Interviewer: The target is a peptidyl-prolyl cis-trans isomerase from Enterobacteriaceae, possibly one domain of it: MLAPHSSEQDAKMVTFHTNHGDIVIKTFDDKAPETVKNFLDYCREGFYDNTIFHRVINGFMIQGGGFEPGMKQKATKSPIQNEANNGLKNTRGTLAMARTQAPHSATAQFFINVVDNDFLNFSGESLQGWGYCVFAEVVEGMDVVDKIKAVATGRSGMHQDVPKDDVIIKSVTVSE

The starting minibinder has this sequence: MNPIMKEVFEIMTEALMKKLGLGEEEAEEYAEEILDSEDGSIMLLKWKMFGKEKYEELVEFAEEYAVEYVKENR

Predicted starting complex, target first:
Amino acid sequence: MLAPHSSEQDAKMVTFHTNHGDIVIKTFDDKAPETVKNFLDYCREGFYDNTIFHRVINGFMIQGGGFEPGMKQKATKSPIQNEANNGLKNTRGTLAMARTQAPHSATAQFFINVVDNDFLNFSGESLQGWGYCVFAEVVEGMDVVDKIKAVATGRSGMHQDVPKDDVIIKSVTVSE
Amino acid sequence: MNPIMKEVFEIMTEALMKKLGLGEEEAEEYAEEILDSEDGSIMLLKWKMFGKEKYEELVEFAEEYAVEYVKENR
């Protein structure tokens, strides 16, 4: 206990203040350092404020961090390297980065696994094997996530699985 | 190309040719663009997860998505 050398690199706590309640997550700074840095930069800039969970699939995951109400997509910074080869698994309650088919294409969008999704895990450095990088987990408010996963959804223009009533991240608090 | 991605690509290409009258090369270019996107990635994951149970719904959505995508992006 006395004089721990590495205490200054403790994981960050992030609270999503949603219109369904608070979701508190803990970042895995040591396992996904570039991903966590990117995520926290977006948080601190207010990028996620007034964004929605725009894709909600009960039995799979809830996804947000890219759209404002009205399905208005936000401009992002450059993509980051995929760190899915970090040994973390896409289990219920973990957060991972959404991306295109290109393995190193994640920017701001993330999802919360509402079940264990083993088919998303890293299996090798190939187009099909890279998987999705887990970088955080829910530590409080999984009951809020469970409410969100079950909301009524439908189509909105070209998009499916869109909550009929917006699920809004009103603001984000980073514990410094 | 993995079998799921190839199947969805062919479904979209055919829908674009039949419903919008696109030439094969143009339809294939749009289908590739869609499947390379984030929306396309989720579509493929849903196909992998629910494709046996909800096949007809997934096909119908893929066709409708492709048609609407082209209408909004041309």
């Amino acid at each position: 206990m006395l004089a721990p050398h590495s205490s200054e690199q403790d994981a960050k706590m992030v609270t999503f203040h949603t219109n369904h309640g608070d979701i508190v997550i803990k970042t895995f700074d040591d396992k996904a350092p570039e991903t966590v840095k990117n995520f926290l930069d977006y948080c601190r800039e207010g990028f996620y404020d007034n964004t929605i969970f725009h894709r909600v699939i009960n039995g799979f995951m809830i996804q947000g961090g890219g759209f404002e109400p009205g399905m208005k997509q936000k401009a992002t910074k450059s993509p980051i390297q995929n760190e899915a080869n970090n040994g973390l698994k896409n289990t219920r309650g973990t957060l991972a980065m959404a991306r295109t088919q290109a393995p190193h294409s994640a920017t701001a969008q993330f999802f919360i696994n509402v079940v264990d999704n083993d088919f998303l895990n890293f299996s090798g450095e190939s187009l099909q094997g890279w998987g999705y990088c887990v970088f955080a987990e829910v530590v409080e408010g999984m009951d809020v996530v469970d409410k969100i996963k079950a909301v009524a959804t439908g189509r909105s223009g070209m998009h499916q699985d869109v909550p009929k009533d917006d699920v809004i991240i009103k603001s984000v608090t980073v514990s410094e | 190309m993995n079998p799921i991605m190839k199947e969805v690509f062919e479904i979209m290409t055919e829908a674009l040719m039949k419903k919008l009258g696109l030439g094969e090369e143009e339809a294939e270019e749009y289908a590739e663009e869609i499947l390379d996107s984030e929306d396309g990635s989720i579509m493929l994951l849903k196909w992998k997860m629910f494709g046996k149970e909800k096949y007809e719904e997934l096909v119908e959505f893929a066709e409708e998505y492709a048609v609407e995508y082209v209408k909004e992006n041309r």

How does it sit?

Designer: Every structure and outcome here comes from a computer model, with no assay behind it. The binder lays its third helix across the target. Near the start of that helix, binder E38 and D39 form salt bridges with target R55, while binder S41 and the backbone of D36 hydrogen-bond to target Q101. Further along, binder L45 and M49 rest on target F60 and F119, and binder K46 and F50 on target I57. The far end meets the target loop carrying R155, M158 and Q160.

Interviewer: The first trial is K46Y, in helix 3. What happens?

Designer: It is predicted to be very damaging. The lysine lies against target I57 and forms a salt bridge with target D161. With tyrosine, the model cannot place the binder with confidence, so there are no new contacts to read. Losing the charge and adding a bulky ring may both matter.

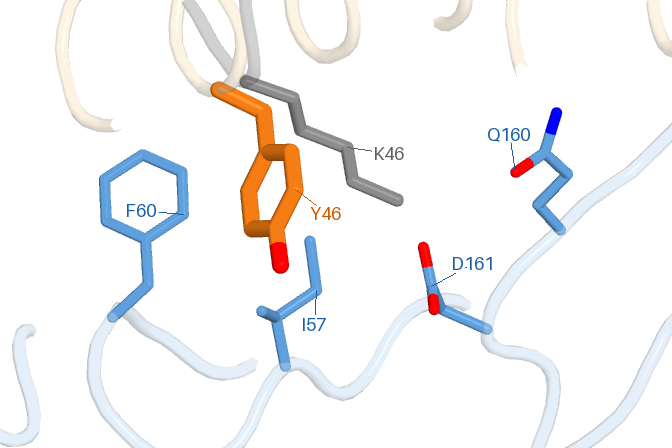
K46Y beside target I57, F60, Q160 and D161, with the old side chain gray, the new one orange and target residues blue. Only one of the repeated predictions is pictured each time, with dashes for its possible hydrogen bonds; only those that persist from model to model count as bonds in the text.

Interviewer: What about S37T, in the loop before helix 3?

Designer: That is predicted to be tolerated, scoring about level with the start, which remains the running best. Serine only grazes target T100 and Q101, and threonine only grazes T100. The extra methyl group seems to matter little at the rim of the interface.

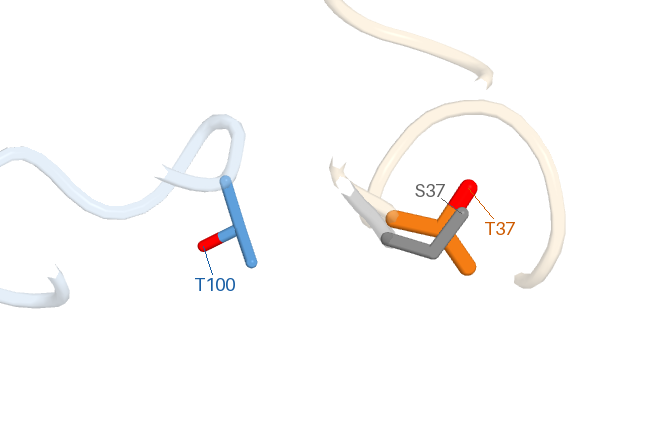
S37T with target T100.

Interviewer: How does L45E fare, in helix 3?

Designer: It scores above the start and becomes the running best. Leucine sits among target F60, F119, L120 and Y132. Glutamate keeps those neighbours and adds a hydrogen bond to Y132. A charge is unusual in such hydrophobic company, but its carbon stem can presumably do the packing while its tip reaches the tyrosine hydroxyl.

The far end shifts too, so that bond may not be the whole reason. Binder E68 gains a salt bridge with target R155, while binder F61 leaves R155 and binder E72 leaves target M158.

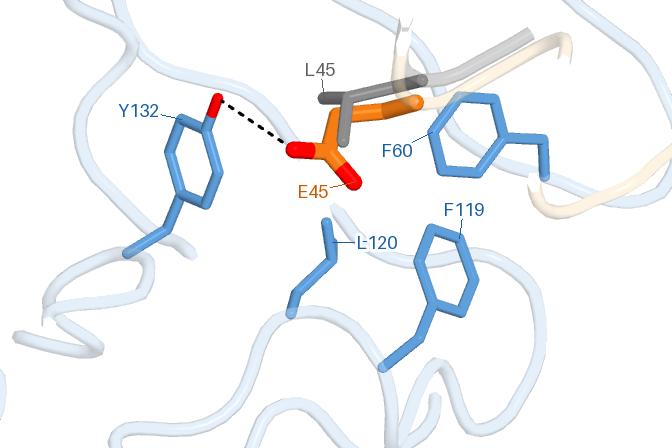
L45E among target F60, F119, L120 and Y132.

Interviewer: And D36E, in helix 2?

Designer: The prediction is essentially unchanged, and the edit is not kept. Either residue hydrogen-bonds to target Q101 backbone to backbone, which probably explains why side-chain length matters little. The salt bridge from binder E68 to target R155 disappears without evident cost.

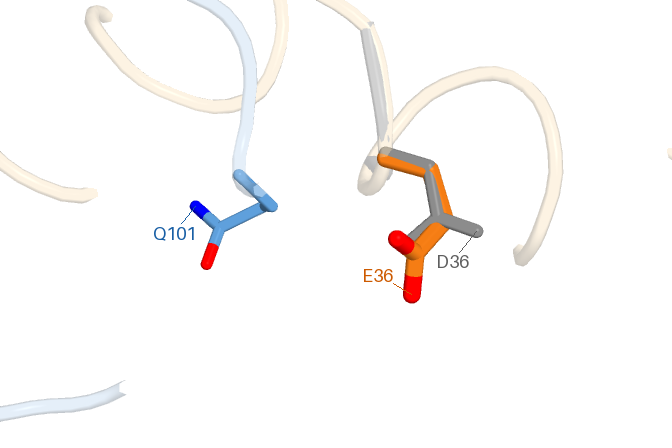
D36E with target Q101.

Interviewer: What does N2S do, near the binder's N terminus?

Designer: It is predicted to be advantageous and joins L45E in the running best. In the design it is made from, asparagine both touches and hydrogen-bonds to target Q128. The smaller serine keeps the touch but loses the bond, so the contacts don't explain the gain.

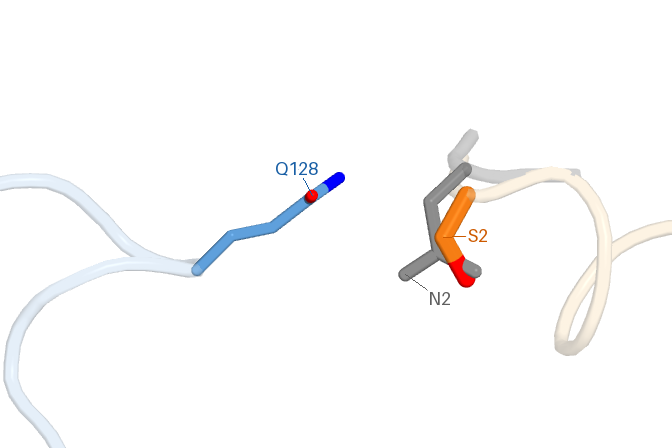
N2S with target Q128.

Interviewer: Take M49K, in helix 3.

Designer: This scores above the running best and is carried forward. Methionine lies against target F60 and F119. Lysine gives up F60, stays on F119 and forms a hydrogen bond with target N117. The position seems to straddle the edge of the aromatic patch, which would suit a long carbon chain ending in a polar group.

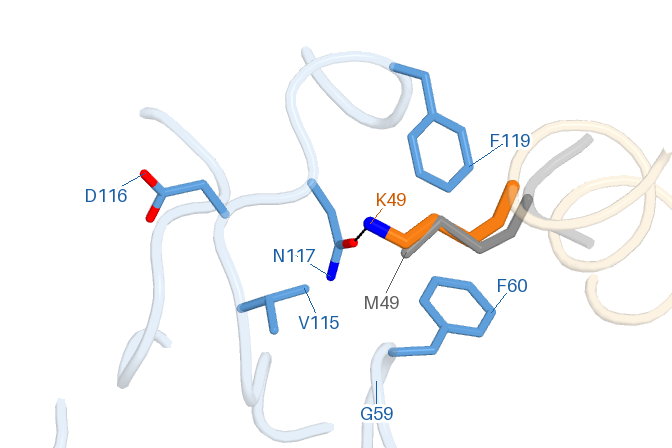
M49K with target G59, F60, V115, D116, N117 and F119.

Interviewer: What of its neighbour, with F50H?

Designer: That falls far below the running best. Phenylalanine rests on target I57 and F60, and with histidine no reliable placement of the binder emerges. I infer that a smaller, more polar ring covers these hydrophobic side chains poorly, though there is no trustworthy structure to show it.

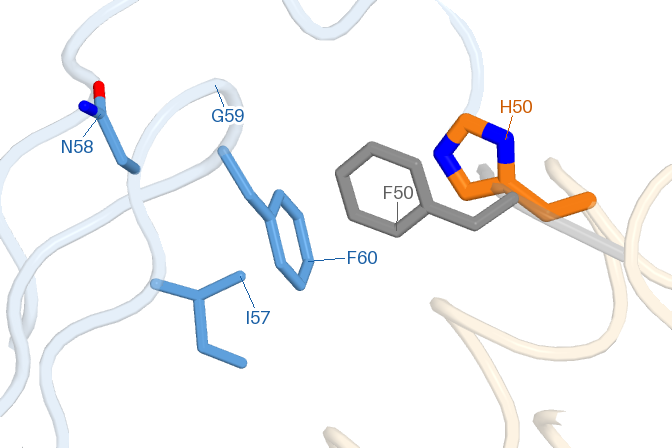
F50H with target I57, N58, G59 and F60.

Interviewer: How about S41I, early in helix 3?

Designer: It is predicted to be strongly damaging. Serine touches target T100 and hydrogen-bonds to both the backbone and side chain of target Q101. Isoleucine touches both residues but has no hydroxyl to make those bonds.

The surroundings rearrange as well. Binder D36 loses its backbone bond to Q101, binder E38 leaves target R99, and binder E45 leaves target L120. A new backbone bond from binder L35 to Q101 and a contact between binder K49 and target F60 apparently fail to compensate.

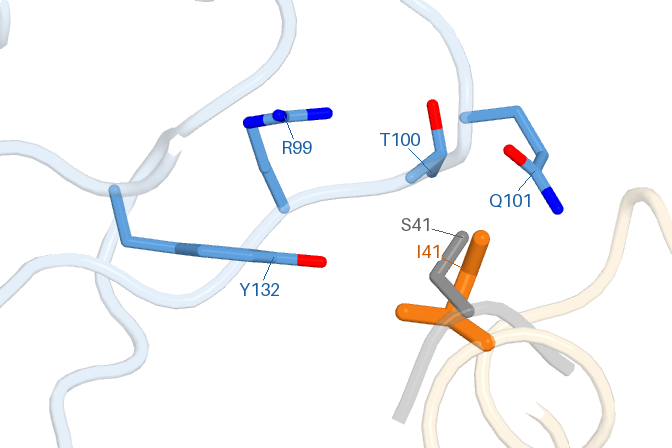
S41I with target R99, T100, Q101 and Y132.

Interviewer: What is the outcome for E38D, in the same helix?

Designer: It scores far below the running best. By this stage the glutamate lies against target A98 and R99. Aspartate merely brushes target Q73, R99, T100 and Q109, and binder D36 loses its backbone bond to target Q101. The charge is the same and the chain is one carbon shorter, so reach is the likely issue.

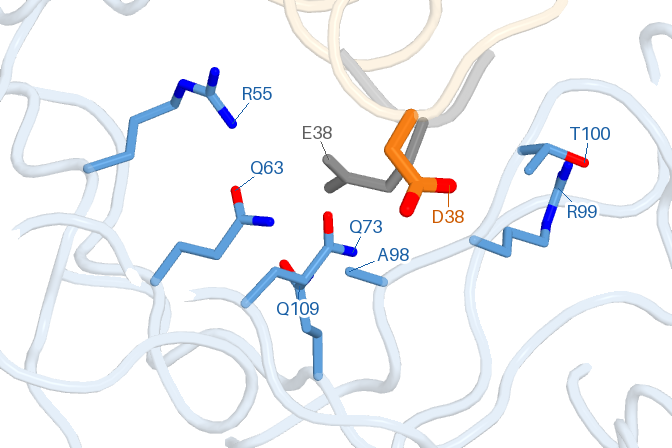
E38D with target R55, Q63, Q73, A98, R99, T100 and Q109.

Interviewer: And E68A, toward the far end of that helix?

Designer: The edit is predicted to be damaging, plainly though less severely. Both glutamate and alanine touch target M158, but binder E64 loses its salt bridge with target R155. Perhaps the acid helps hold that arginine near the helix, although the effect would be indirect.

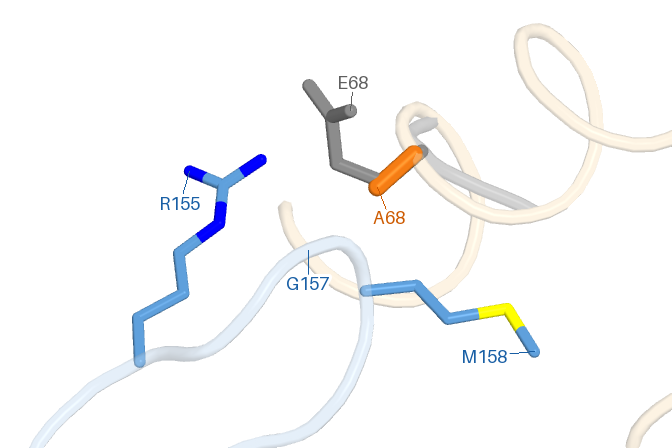
E68A with target R155, G157 and M158.

Interviewer: Back at binder position 41, what does S41H give?

Designer: It too lands far below the running best. Histidine touches target T100, Q101 and Y132 and even hydrogen-bonds to Y132. Yet the serine's bonds to Q101 are gone, along with the backbone bond from binder D36. Since a hydrophobic and a polar replacement both fare badly, the site probably needs something small that can bond to Q101 at close range.

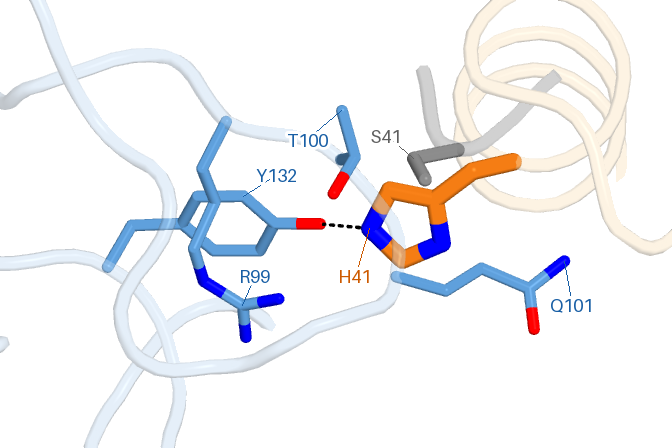
S41H with target R99, T100, Q101 and Y132.

Interviewer: What happens one residue along, with I42T?

Designer: The model predicts heavy damage. Threonine still touches target R55, as isoleucine does, but binder D39 loses its salt bridge to that arginine and binder D36 its backbone bond to target Q101. Binder K49 picks up a contact with target F60. The larger, nonpolar isoleucine may be what seats this part of the helix and steadies the nearby polar bonds.

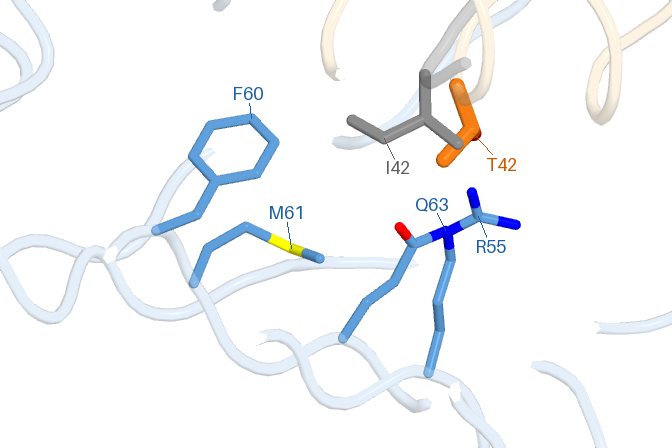
I42T with target R55, F60, M61 and Q63.

Interviewer: How does Y65L come out, further down helix 3?

Designer: Far below the running best. Tyrosine lies against target M158, whereas leucine makes only glancing contact with M158 and target Q160. Aromatic rings pair well with methionine, and leucine probably lacks the breadth and reach to stand in.

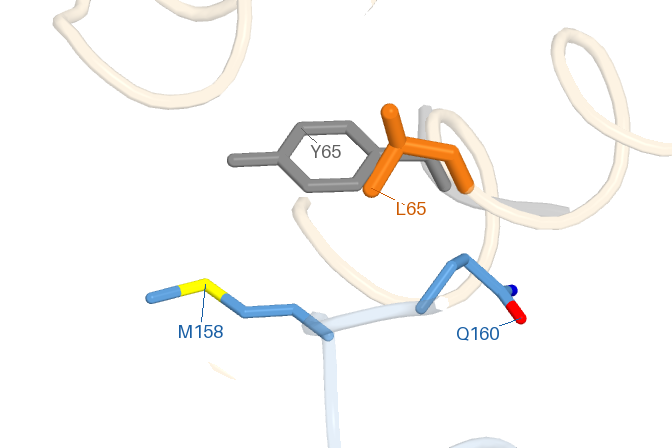
Y65L with target M158 and Q160.

Interviewer: Now K46Y comes up again, on the design carrying N2S, L45E and M49K. What happens?

Designer: Again it is predicted to be very damaging, and this time there is a structure to inspect. Tyrosine settles on target F60, abandoning the lysine's contact with target I57 and its salt bridge with target D161. Binder I42 leaves target R55, and binder E45 loses its bond to target Y132.

Binder D36 trades its backbone-to-backbone bond for other contacts with target Q101, and binder D39 gains a hydrogen bond to target H54. The ring seems to unseat the helix while removing a useful charge pair.

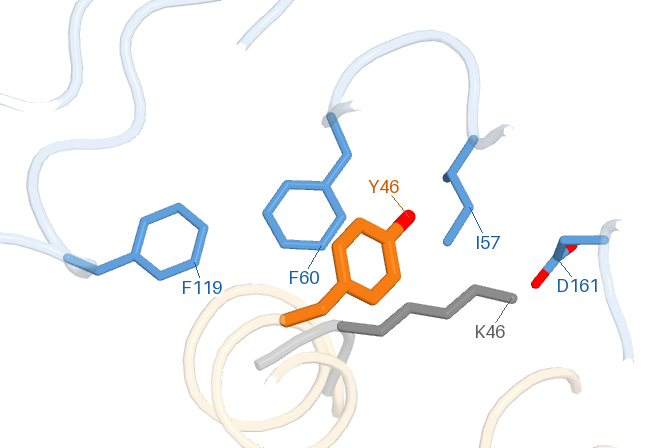
K46Y with target I57, F60, F119 and D161.

Interviewer: And F61L, also in helix 3?

Designer: That is predicted to be advantageous, and it becomes the running best. Like phenylalanine, leucine touches target Q160 and hydrogen-bonds to it through the backbone. The gains lie further along, where binder Y65 now meets Q160 and binder E72 regains target M158. The smaller side chain may let the helix settle closer to that loop.

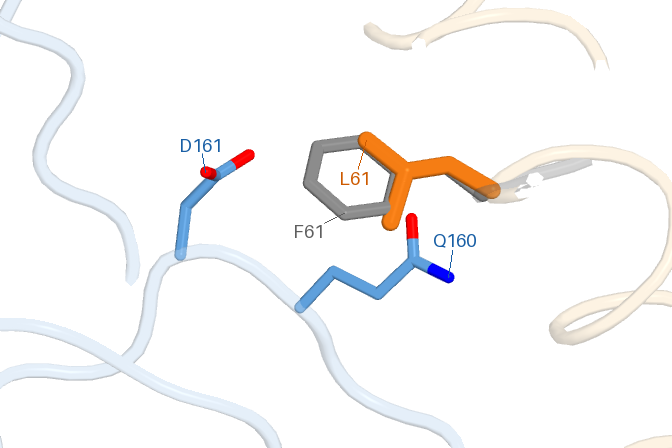
F61L with target Q160 and D161.

Interviewer: Which design is best overall?

Designer: The one combining N2S, L45E, M49K and F61L. It scores far above the start, and its interface is predicted with confidence. Its sequence is: MSPIMKEVFEIMTEALMKKLGLGEEEAEEYAEEILDSEDGSIMLEKWKKFGKEKYEELVELAEEYAVEYVKENR

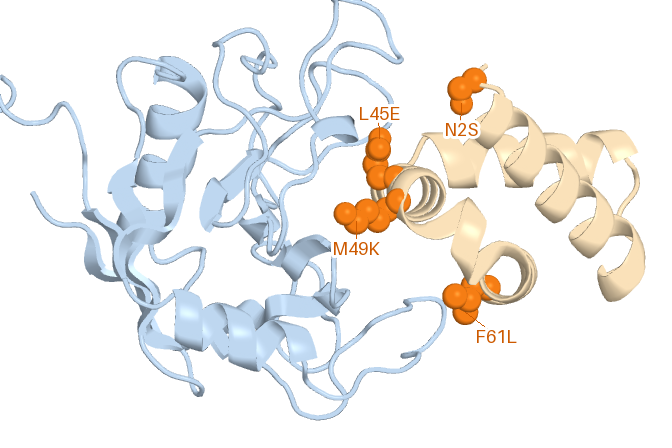
The whole final complex, with the target pale blue, the binder pale orange and the side chains that differ from the start as orange spheres.

Interviewer: So what does this target want from a binder?

Designer: The predictions favor a long helix supported at both ends and in the middle. Near its start, they favor a small serine at 41 and the backbone of 36 bonding to target Q101, a full-length glutamate at 38, and isoleucine at 42 beside the salt bridge from D39 to target R55.

In the middle, they favor phenylalanine at 50 over target I57 and F60, and lysine at 46 paired with target D161. Positions 45 and 49 suit long side chains with polar tips, glutamate reaching target Y132 and lysine reaching target N117. At the far end, the preferences are leucine at 61, tyrosine at 65 against target M158, and glutamates at 64 and 68 near target R155. Serine at 2 is also favored, for unclear reasons, and conservative swaps at 36 and 37 make little difference.

The predictions argue against bulk at 41, tyrosine at 46, a smaller, more polar residue at 42 or 50, and trimming the side chains at 38, 65 or 68.